User: The target is an integrase DNA-binding domain-containing protein from Acinetobacter: MLKAQEIKDAKHSGIGKAPLKLSDGGGLQLHVFANGRKTWIYSYRFQGKQKNITLGKYPQMTTIVARSSAANLKKQLAENPDKELVLTNRKRLCCTNLSVKAFSAI

The starting design is an 82-residue minibinder: SEYEKLFFFLLGNHEEFYEKLKKKFSKKEFKRILREIIENKEDFIDMIYSGDQLVIDYLPGYDIDDVIKMLRKNIKIAKKLL

The two are predicted to dock like this:
């Protein structure tokens, strides 16, 4: 599990476009981008494929909340292993409700 | 889903989407939507680089640089309409 100081101090190497990926265990990752932004990701395998779900931005989504969210998703997958994980649009914190509402209108 | 439409908007038929929005919303609300899209550009870029399943499921085999280029083109159009 990542220590609070490791999360705070994590920085992208400056090499390449892919984010730095720090594992917290249990499928939870912190992705650190070249622009300095940090995002919590739940990474899991489904039918042999790697899948990533964006949980929320650090630090607005705290480490405690991110760990709780990942634990809930892990439980959902274990209970229904044949169903891919899907968050509702309201639970995806990287997009605002206004953009989602606008898209639902077309 | 609604998130699927948002991703296709950012990567696809920009003119058709903007015309539909103009017909559905007041001028004030349309401008607000444009500002929201522009303000959230970096979040969409981050999702693309993270390989979020919305990107992978809807753009299999995509070239990431081309996807970012299309997103930046869409943002430029949104700024012109603002």
């Amino acid at each position: 599990m990542l220590k609070a100081q490791e999360i705070k101090d994590a920085k992208h190497s400056g090499i390449g476009k892919a984010p730095l990926k720090l594992s917290d265990g249990g499928g939870l990752q912190l992705h650190v981008f070249a622009n300095g932004r940090k995002t919590w990701i739940y990474s899991y395998r489904f039918q042999g494929k790697q899948k990533n779900i964006t949980l929320g931005k650090y630090p607005q989504m705290t480490t405690i909340v991110a760990r709780s969210s990942a634990a809930n998703l892990k439980k959902q997958l274990a209970e229904n292993p044949d169903k891919e994980l899907v968050l509702t649009n309201r639970k995806r914190l990287c997009c605002t409700n206004l953009s989602v509402k606008a898209f639902s209108a077309i | 889903s609604e998130y699927e439409k948002l991703f296709f908007f950012l990567l696809g038929n920009h003119e058709e989407f903007y015309e539909k929005l103009k017909k559905k919303f007041s001028k004030k609300e349309f401008k607000r939507i444009l500002r929201e899209i522009i303000e959230n550009k970096e979040d969409f870029i981050d999702m693309i680089y993270s390989g979020d399943q919305l990107v992978i499921d809807y753009l299999p085999g995509y070239d990431i640089d081309d996807v970012i280029k299309m997103l930046r083109k869409n943002i430029k159009i949104a700024k012109k309409l603002l």

Where do they meet?

Advisor: The binder's first two helices and the start of its third lie against a target helix bearing Ser99, Ala102 and Phe103. The rest of binder helix 3, the following loop and helix 4 meet target strands that present Phe33, Arg37, Thr54 and Lys57. The structures are modelled, so every binding effect here is a prediction, not a measurement.

User: Binder Lys5 rests on target Phe103, while Glu36, Asp52 and Gln53 hydrogen-bond to the target, at Ser99, Thr54 and Glu84 respectively. Judge the variant with p.Lys5Leu, p.Glu36Leu, p.Asp52Asn and p.Gln53Tyr: does binding drop?

Advisor: Yes, predicted binding drops steeply, and no reliable pose emerges. Leucine cannot make glutamate's hydrogen bonds, which may matter, but any of the four mutations could be responsible.

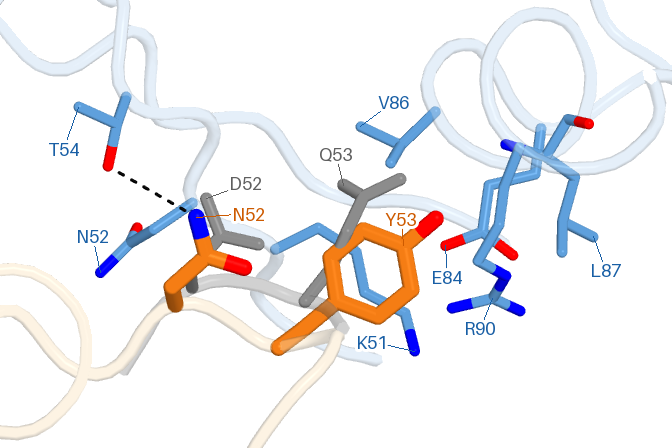
Binder p.Gln53Tyr and p.Asp52Asn near target Asn52, Thr54 and Glu84, with old side chains gray, new ones orange and target residues blue. These views use one predicted model apiece and draw its polar contacts as dashes; a bond that most other predictions lack is treated as absent in the text.

User: Binder Glu2 hydrogen-bonds to target Asn89, and Lys20 and Leu54 graze target Ile106 and Arg92. Would p.Glu2Leu, p.Lys20Ile and p.Leu54Lys make the binder better?

Advisor: Probably not; it looks far worse in the prediction. Its placement is uncertain, leaving no contacts to explain why.

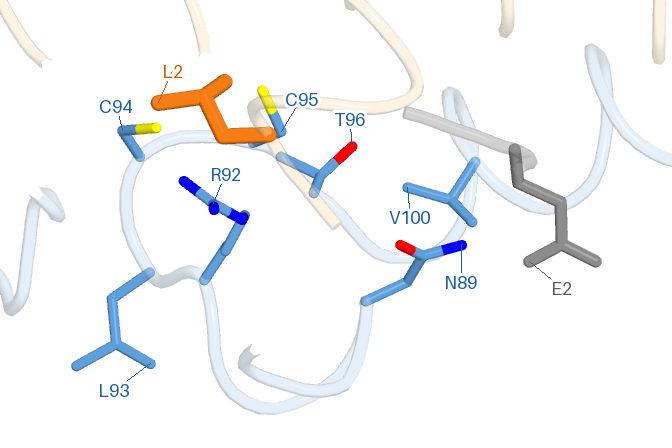
Binder p.Glu2Leu, overlaid on the earlier pose, near target Asn89 and Arg92.

User: Binder Tyr3 leans on target Arg92, Glu36 bonds to target Ser99, and loop residue Gly51 brushes target Asn52. True or false: p.Tyr3Phe, p.Glu36Val and p.Gly51Pro make a weaker binder.

Advisor: True, it is predicted to become much weaker, with no settled pose. Valine gives up the side-chain hydrogen bonds and proline may distort the loop, though neither effect is isolated.

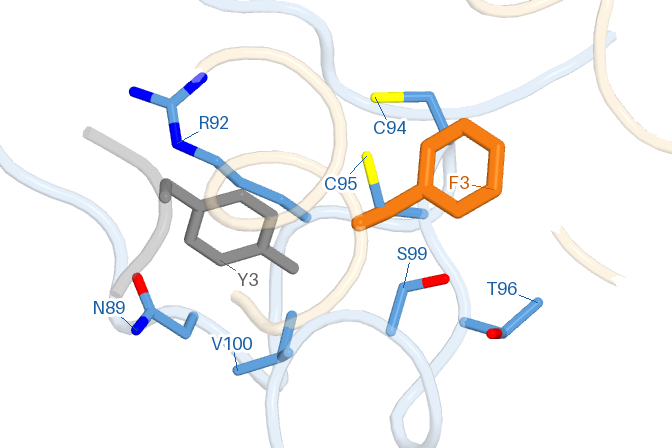
Binder p.Tyr3Phe, overlaid on the earlier pose, near target Arg92.

User: Lys24, in binder helix 2, hydrogen-bonds to the backbone of target Ala105. Tell me plainly whether p.Lys24Ala helps or harms.

Advisor: Neither, really, as modelled. Alanine only skims target Ala105, and binder Glu36 loses a bond to target Ser99. New contacts may compensate, including a salt bridge from binder Asp52 to target Arg90. The starting design remains the best so far.

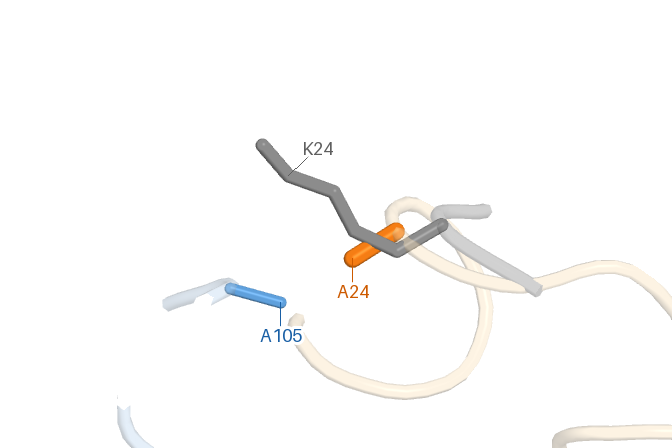
Binder p.Lys24Ala beside target Ala105.

User: In binder helix 3, Glu36 bonds to target Ser99, Asp43 pairs with target Arg37 and Lys57, and Ser50 bonds to target His31 and Asn52. Does binding get worse or better with p.Glu36Gln, p.Asp43Tyr and p.Ser50Tyr?

Advisor: Much worse, most likely, and the predicted pose is unreliable. Removing two acids and placing two bulky rings against the target's strands could spoil both charge pairing and fit.

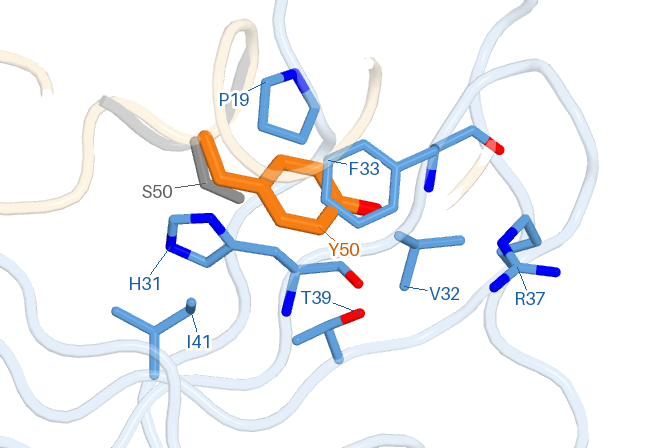
Binder p.Ser50Tyr, overlaid on the earlier pose, near target His31, Phe33 and Ile41.

User: Leu54, in binder helix 4, just reaches target Arg92. Say whether p.Leu54Phe raises binding.

Advisor: It does in the prediction, making this the best design so far. The ring lightly touches target Ile53, Leu85, Val86 and Leu87, while binder Glu39 and Glu42 gain salt bridges to target Lys57 and Arg37. A larger hydrophobic side chain may suit that nonpolar patch, or help indirectly by settling helix 3.

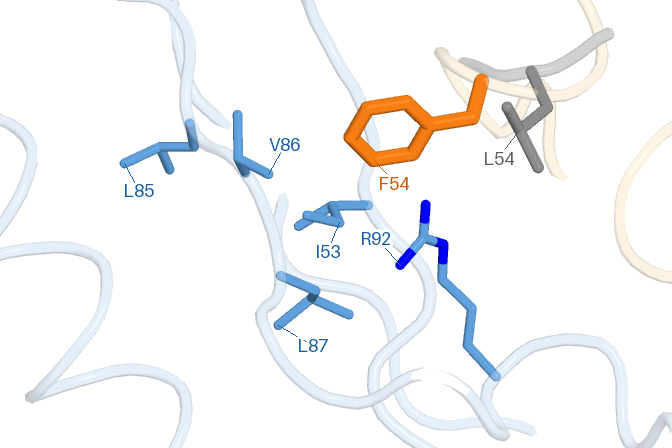
Binder p.Leu54Phe near target Ile53, Leu85, Val86 and Leu87.

User: Building on Phe54, judge p.Ile37Met, where the helix 3 isoleucine grazes target Ser99: does binding drop?

Advisor: Yes, computed binding drops. Methionine finds no lasting target contact, and binder Glu39 loses its bridge to target Lys57. The effect may be indirect, through the binder's own packing.

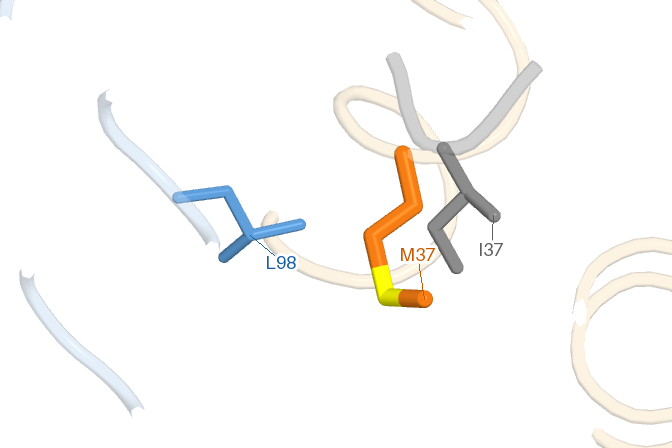
Binder p.Ile37Met near target Leu98.

User: Binder Phe9 sits against target Ser99 and Phe103, Leu21 against target Ala102 and Ile106, and Ile37 near target Ser99. Would p.Phe9Tyr, p.Leu21Ile and p.Ile37Met make the binder better?

Advisor: Probably not; predicted binding looks worse. The binder shifts: Tyr9 has no steady partner, Ile21 meets target Ala105, and Met37 meets target Leu98. Binder Ile33 and Glu36 also lose packing, suggesting a poorer fit along the target helix.

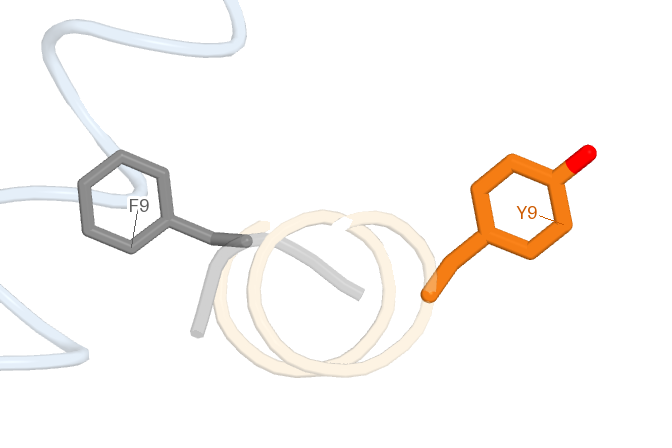
Binder p.Phe9Tyr, with the old binder overlaid on the new pose and no target residue close enough to draw.

User: Binder Met47 and Asp52 both contact target Thr54, Ser50 bonds to target His31, and Phe54 skims the nonpolar patch. True or false: p.Met47Thr, p.Ser50Asn, p.Asp52Val and p.Phe54Tyr weaken binding.

Advisor: True, modelled binding becomes far weaker, without a dependable pose. Disrupting the hydrogen bonds along the target's strands is a plausible cause.

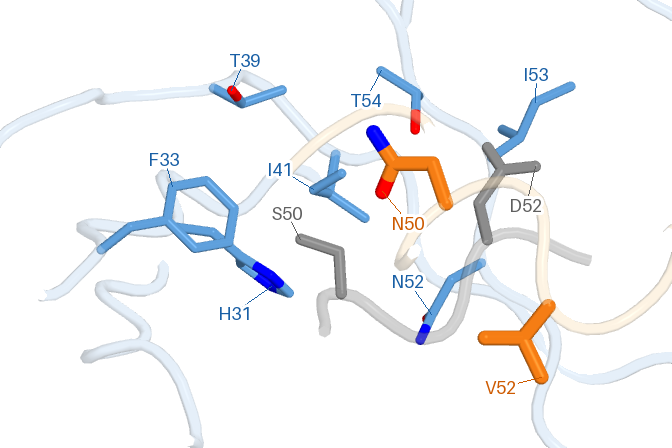
Binder p.Ser50Asn and p.Asp52Val, overlaid on the earlier pose, near target His31, Asn52 and Thr54.

User: Tell me plainly whether p.Phe9Tyr alone, changing the helix 1 ring against target Ser99 and Phe103, helps or harms.

Advisor: Neither, really, by prediction. Tyrosine stays on target Phe103, and both it and binder Asn40 gain hydrogen bonds to target Ser99. These may merely replace bonds to water. The mutation is not kept here.

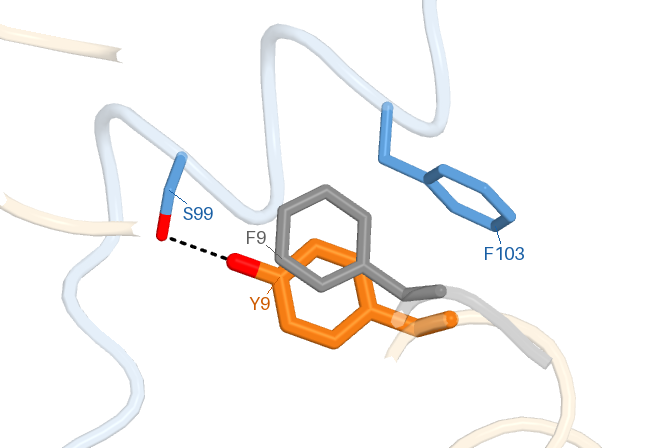
Binder p.Phe9Tyr beside target Ser99 and Phe103.

User: Binder Phe8 and Phe9 lie on target Phe103, Lys24 touches target Ala105, and Glu42 pairs with target Arg37. Can you tell me whether binding gets worse or better with p.Phe8Asn, p.Phe9Tyr, p.Lys24Arg and p.Glu42Gln?

Advisor: Better, the prediction suggests, and all four carry forward. Asn8 brushes target Phe103, while Tyr9 bonds to target Ser99 and nestles against target Val100 and Phe103. Arg24 bonds to the backbone of target Ala105, and Gln42 touches target Arg37 without a salt bridge. Binder Glu36 adds a bond to the backbone of target Leu98. A closer fit on the target helix may explain the gain, but no single mutation can take credit.

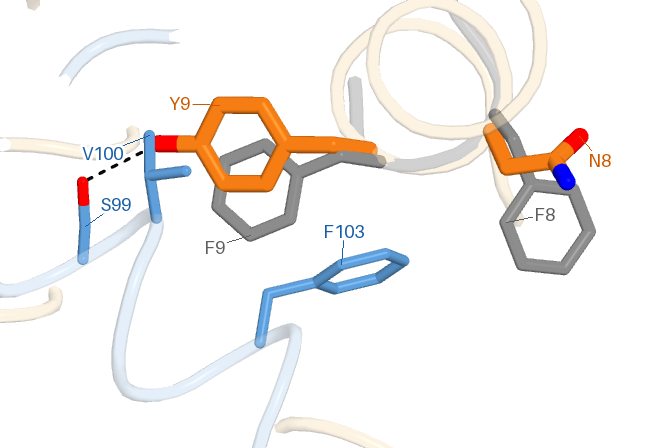
Binder p.Phe9Tyr and p.Phe8Asn near target Ser99, Val100 and Phe103.

User: In that design, binder Arg32 touches target Leu98, Gln42 touches target Arg37, and Asp46 meets target Phe33 and bridges to the same arginine. Say whether p.Arg32Asn, p.Gln42His and p.Asp46Tyr raise binding.

Advisor: They don't; they lower predicted binding sharply and leave the pose unresolved. Losing the charge at binder position 46 may contribute.

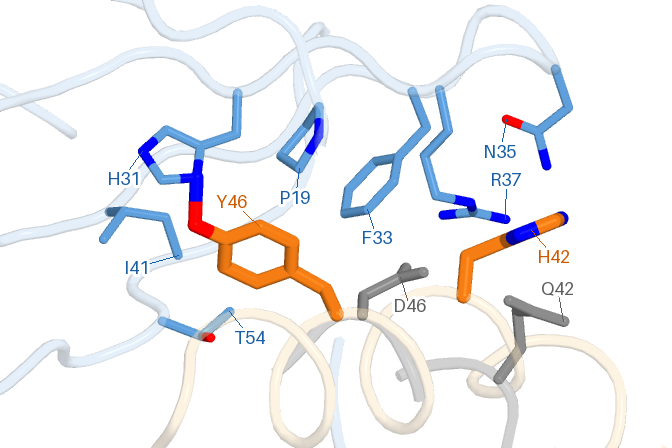
Binder p.Asp46Tyr and p.Gln42His near target Phe33, Asn35 and Arg37.

User: Binder Asp43 forms salt bridges with target Arg37 and Lys57. Judge p.Asp43Ser: does binding drop?

Advisor: Yes, it is predicted to plunge, with no trustworthy pose. Serine is polar but shorter and neutral, so those salt bridges probably anchor helix 3.

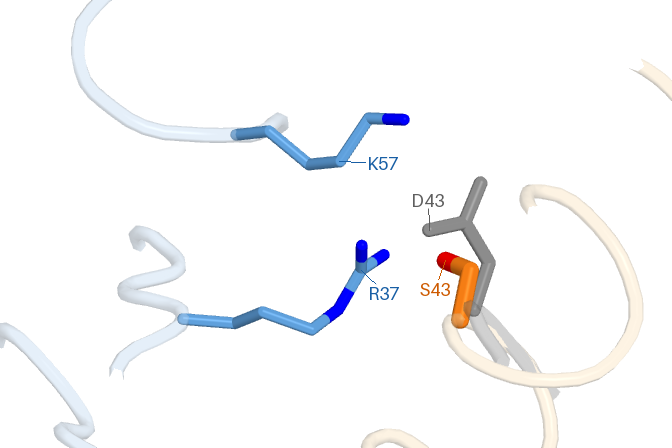
Binder p.Asp43Ser, overlaid on the earlier pose, near target Arg37 and Lys57.

User: Would p.Asp43Ala, replacing the same bridging aspartate, make the binder better?

Advisor: Probably not; computed binding looks far worse, and the placement is again doubtful. Alanine suits helices but fares as poorly as serine, pointing to a need for the carboxylate.

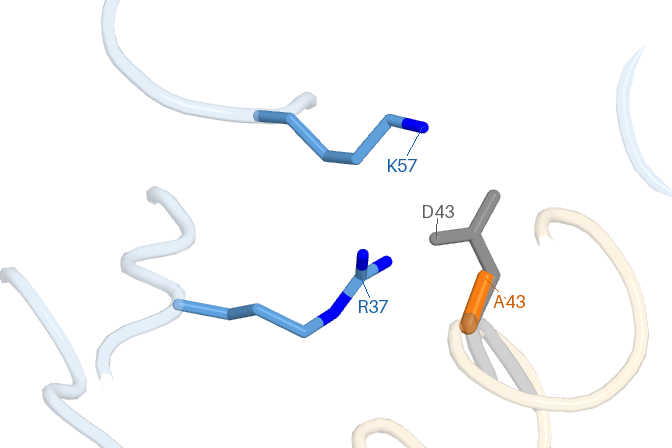
Binder p.Asp43Ala, overlaid on the earlier pose, near target Arg37 and Lys57.

User: Binder Phe17 contacts target Phe103 and Ile106, Leu21 contacts target Ala102, and Glu36 bonds to target Leu98 and Ser99. True or false: p.Phe17Thr, p.Leu21Ile and p.Glu36Asp make a weaker binder.

Advisor: False; its predicted binding barely shifts. Thr17 and Ile21 both meet target Phe103 and Ile106, and Asp36 retains the hydrogen bonds, so the replacements seem to do similar work. Binder Gln53 loses bonds to target Tyr44 and Leu85 at no evident net cost. The variant is not kept.

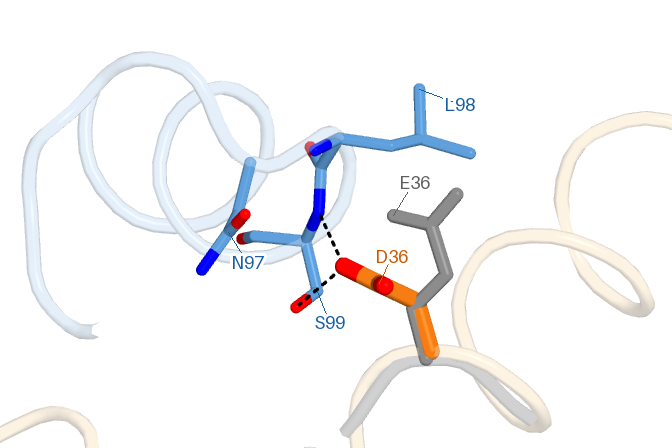
Binder p.Glu36Asp beside target Asn97, Leu98 and Ser99.

User: Binder Leu21 rests on target Ala102 and Ile37 on target Ser99, while loop residue Pro60 has no stable target contact. Tell me plainly whether p.Leu21Ile, p.Ile37Met and p.Pro60Lys help or harm.

Advisor: They help, as modelled, giving a new best design so far. Ile21 lies against target Ile106, Met37 grazes target Ser99 and Phe103, and Lys60 finds no steady partner. Binder Phe17, Asp46 and Ser50 gain contacts with target Ala102, Asn35 and Phe33 respectively, though other contacts disappear. These changes do not identify a cause. Since p.Ile37Met alone is unfavorable in an earlier design, either its effect depends on context or its companions outweigh it.

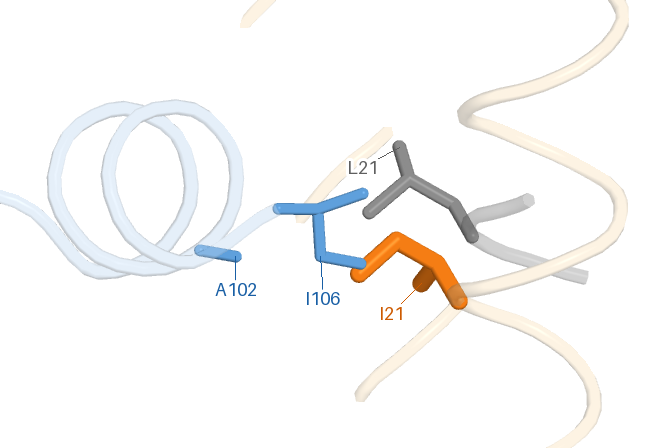
Binder p.Leu21Ile near target Ala102 and Ile106.

User: Binder Asp52 now hydrogen-bonds to the backbone and side chain of target Thr54 and pairs with target Arg90. Does binding get worse or better with p.Asp52Gly?

Advisor: Far worse, the prediction says. Glycine only brushes target Asn52, binder Met47 leaves target Thr54, and binder Gln53 loses its backbone bond to target Asn52. Aspartate likely holds this loop in place, whereas glycine removes the side chain and adds flexibility.

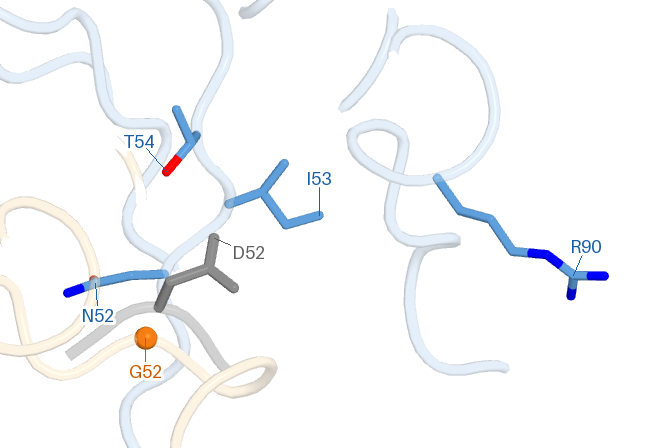
Binder p.Asp52Gly near target Asn52, Thr54 and Arg90.

User: Binder Glu36 touches target Asn97 and bonds to target Leu98 and Ser99. Say whether p.Glu36Asp alone raises binding.

Advisor: It doesn't; predicted binding is flat, so Glu36 stays. Aspartate loses the bond to target Leu98 but holds the backbone and side chain of target Ser99, which appears to be enough.

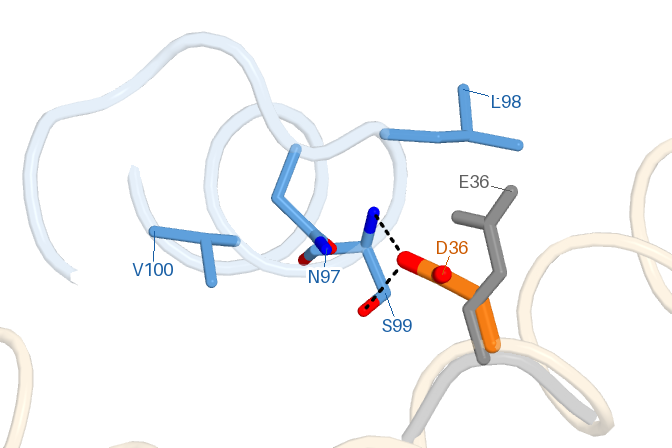
Binder p.Glu36Asp near target Leu98, Ser99 and Val100.

User: Binder Asp46 rests on target Phe33, bonds to target Asn35 and bridges to target Arg37. Judge p.Asp46Tyr: does binding drop?

Advisor: Yes, it is expected to drop. Tyrosine keeps the packing and hydrogen bond but not the salt bridge, and binder Glu39 also loses its bridge to target Arg37. Charge seems more useful here than an aromatic ring.

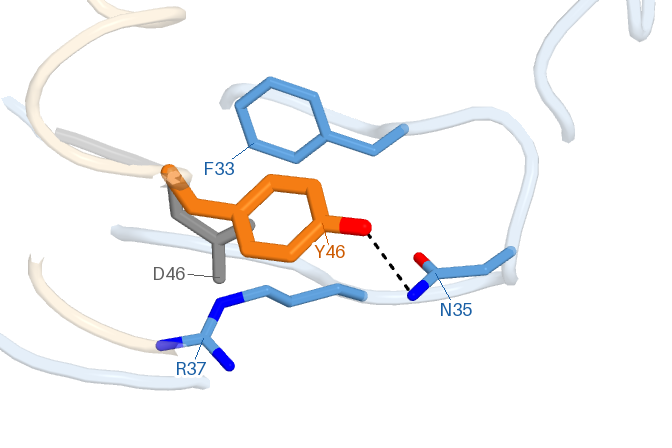
Binder p.Asp46Tyr beside target Phe33, Asn35 and Arg37.

User: Which design is best overall?

Advisor: The one carrying p.Phe8Asn, p.Phe9Tyr, p.Leu21Ile, p.Lys24Arg, p.Ile37Met, p.Glu42Gln, p.Leu54Phe and p.Pro60Lys. It is predicted to bind far better than the start, with a confidently modelled interface.

Its sequence is: SEYEKLFNYLLGNHEEFYEKIKKRFSKKEFKRILREMIENKQDFIDMIYSGDQFVIDYLKGYDIDDVIKMLRKNIKIAKKLL

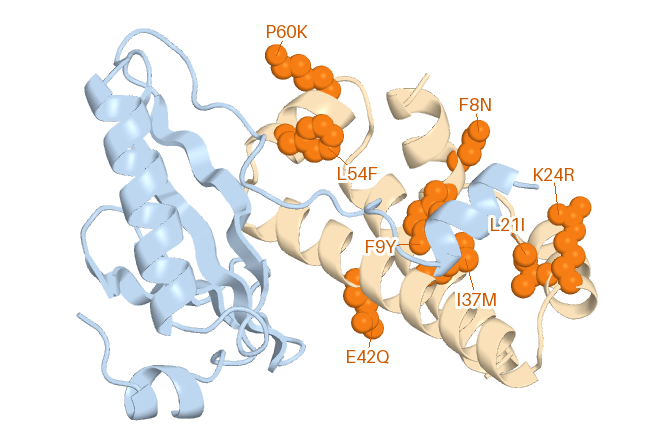
The whole final complex, with the target pale blue, the binder pale orange and side chains that differ from the start as orange spheres.

User: What does this target want from a binder?

Advisor: The predictions favor acids facing its basic residues. Single mutations give the strongest support to binder Asp43, against target Arg37 and Lys57, and binder Asp52, against target Thr54 and Arg90, followed by binder Asp46, against target Arg37. Binder position 36 accepts either acid beside target Ser99. Neutral replacements there, like larger ones for binder Ser50, appear only in poorly faring combinations, so their individual cost is uncertain.

The predictions also favor phenylalanine over leucine at binder position 54. Binder Tyr9, Phe17 and Ile21 cover target Phe103 and Ile106, a nonpolar surface that seems to tolerate some variation. The changes to avoid are those that strip the charge from binder positions 43, 46 or 52, even when the replacement can still pack or hydrogen-bond.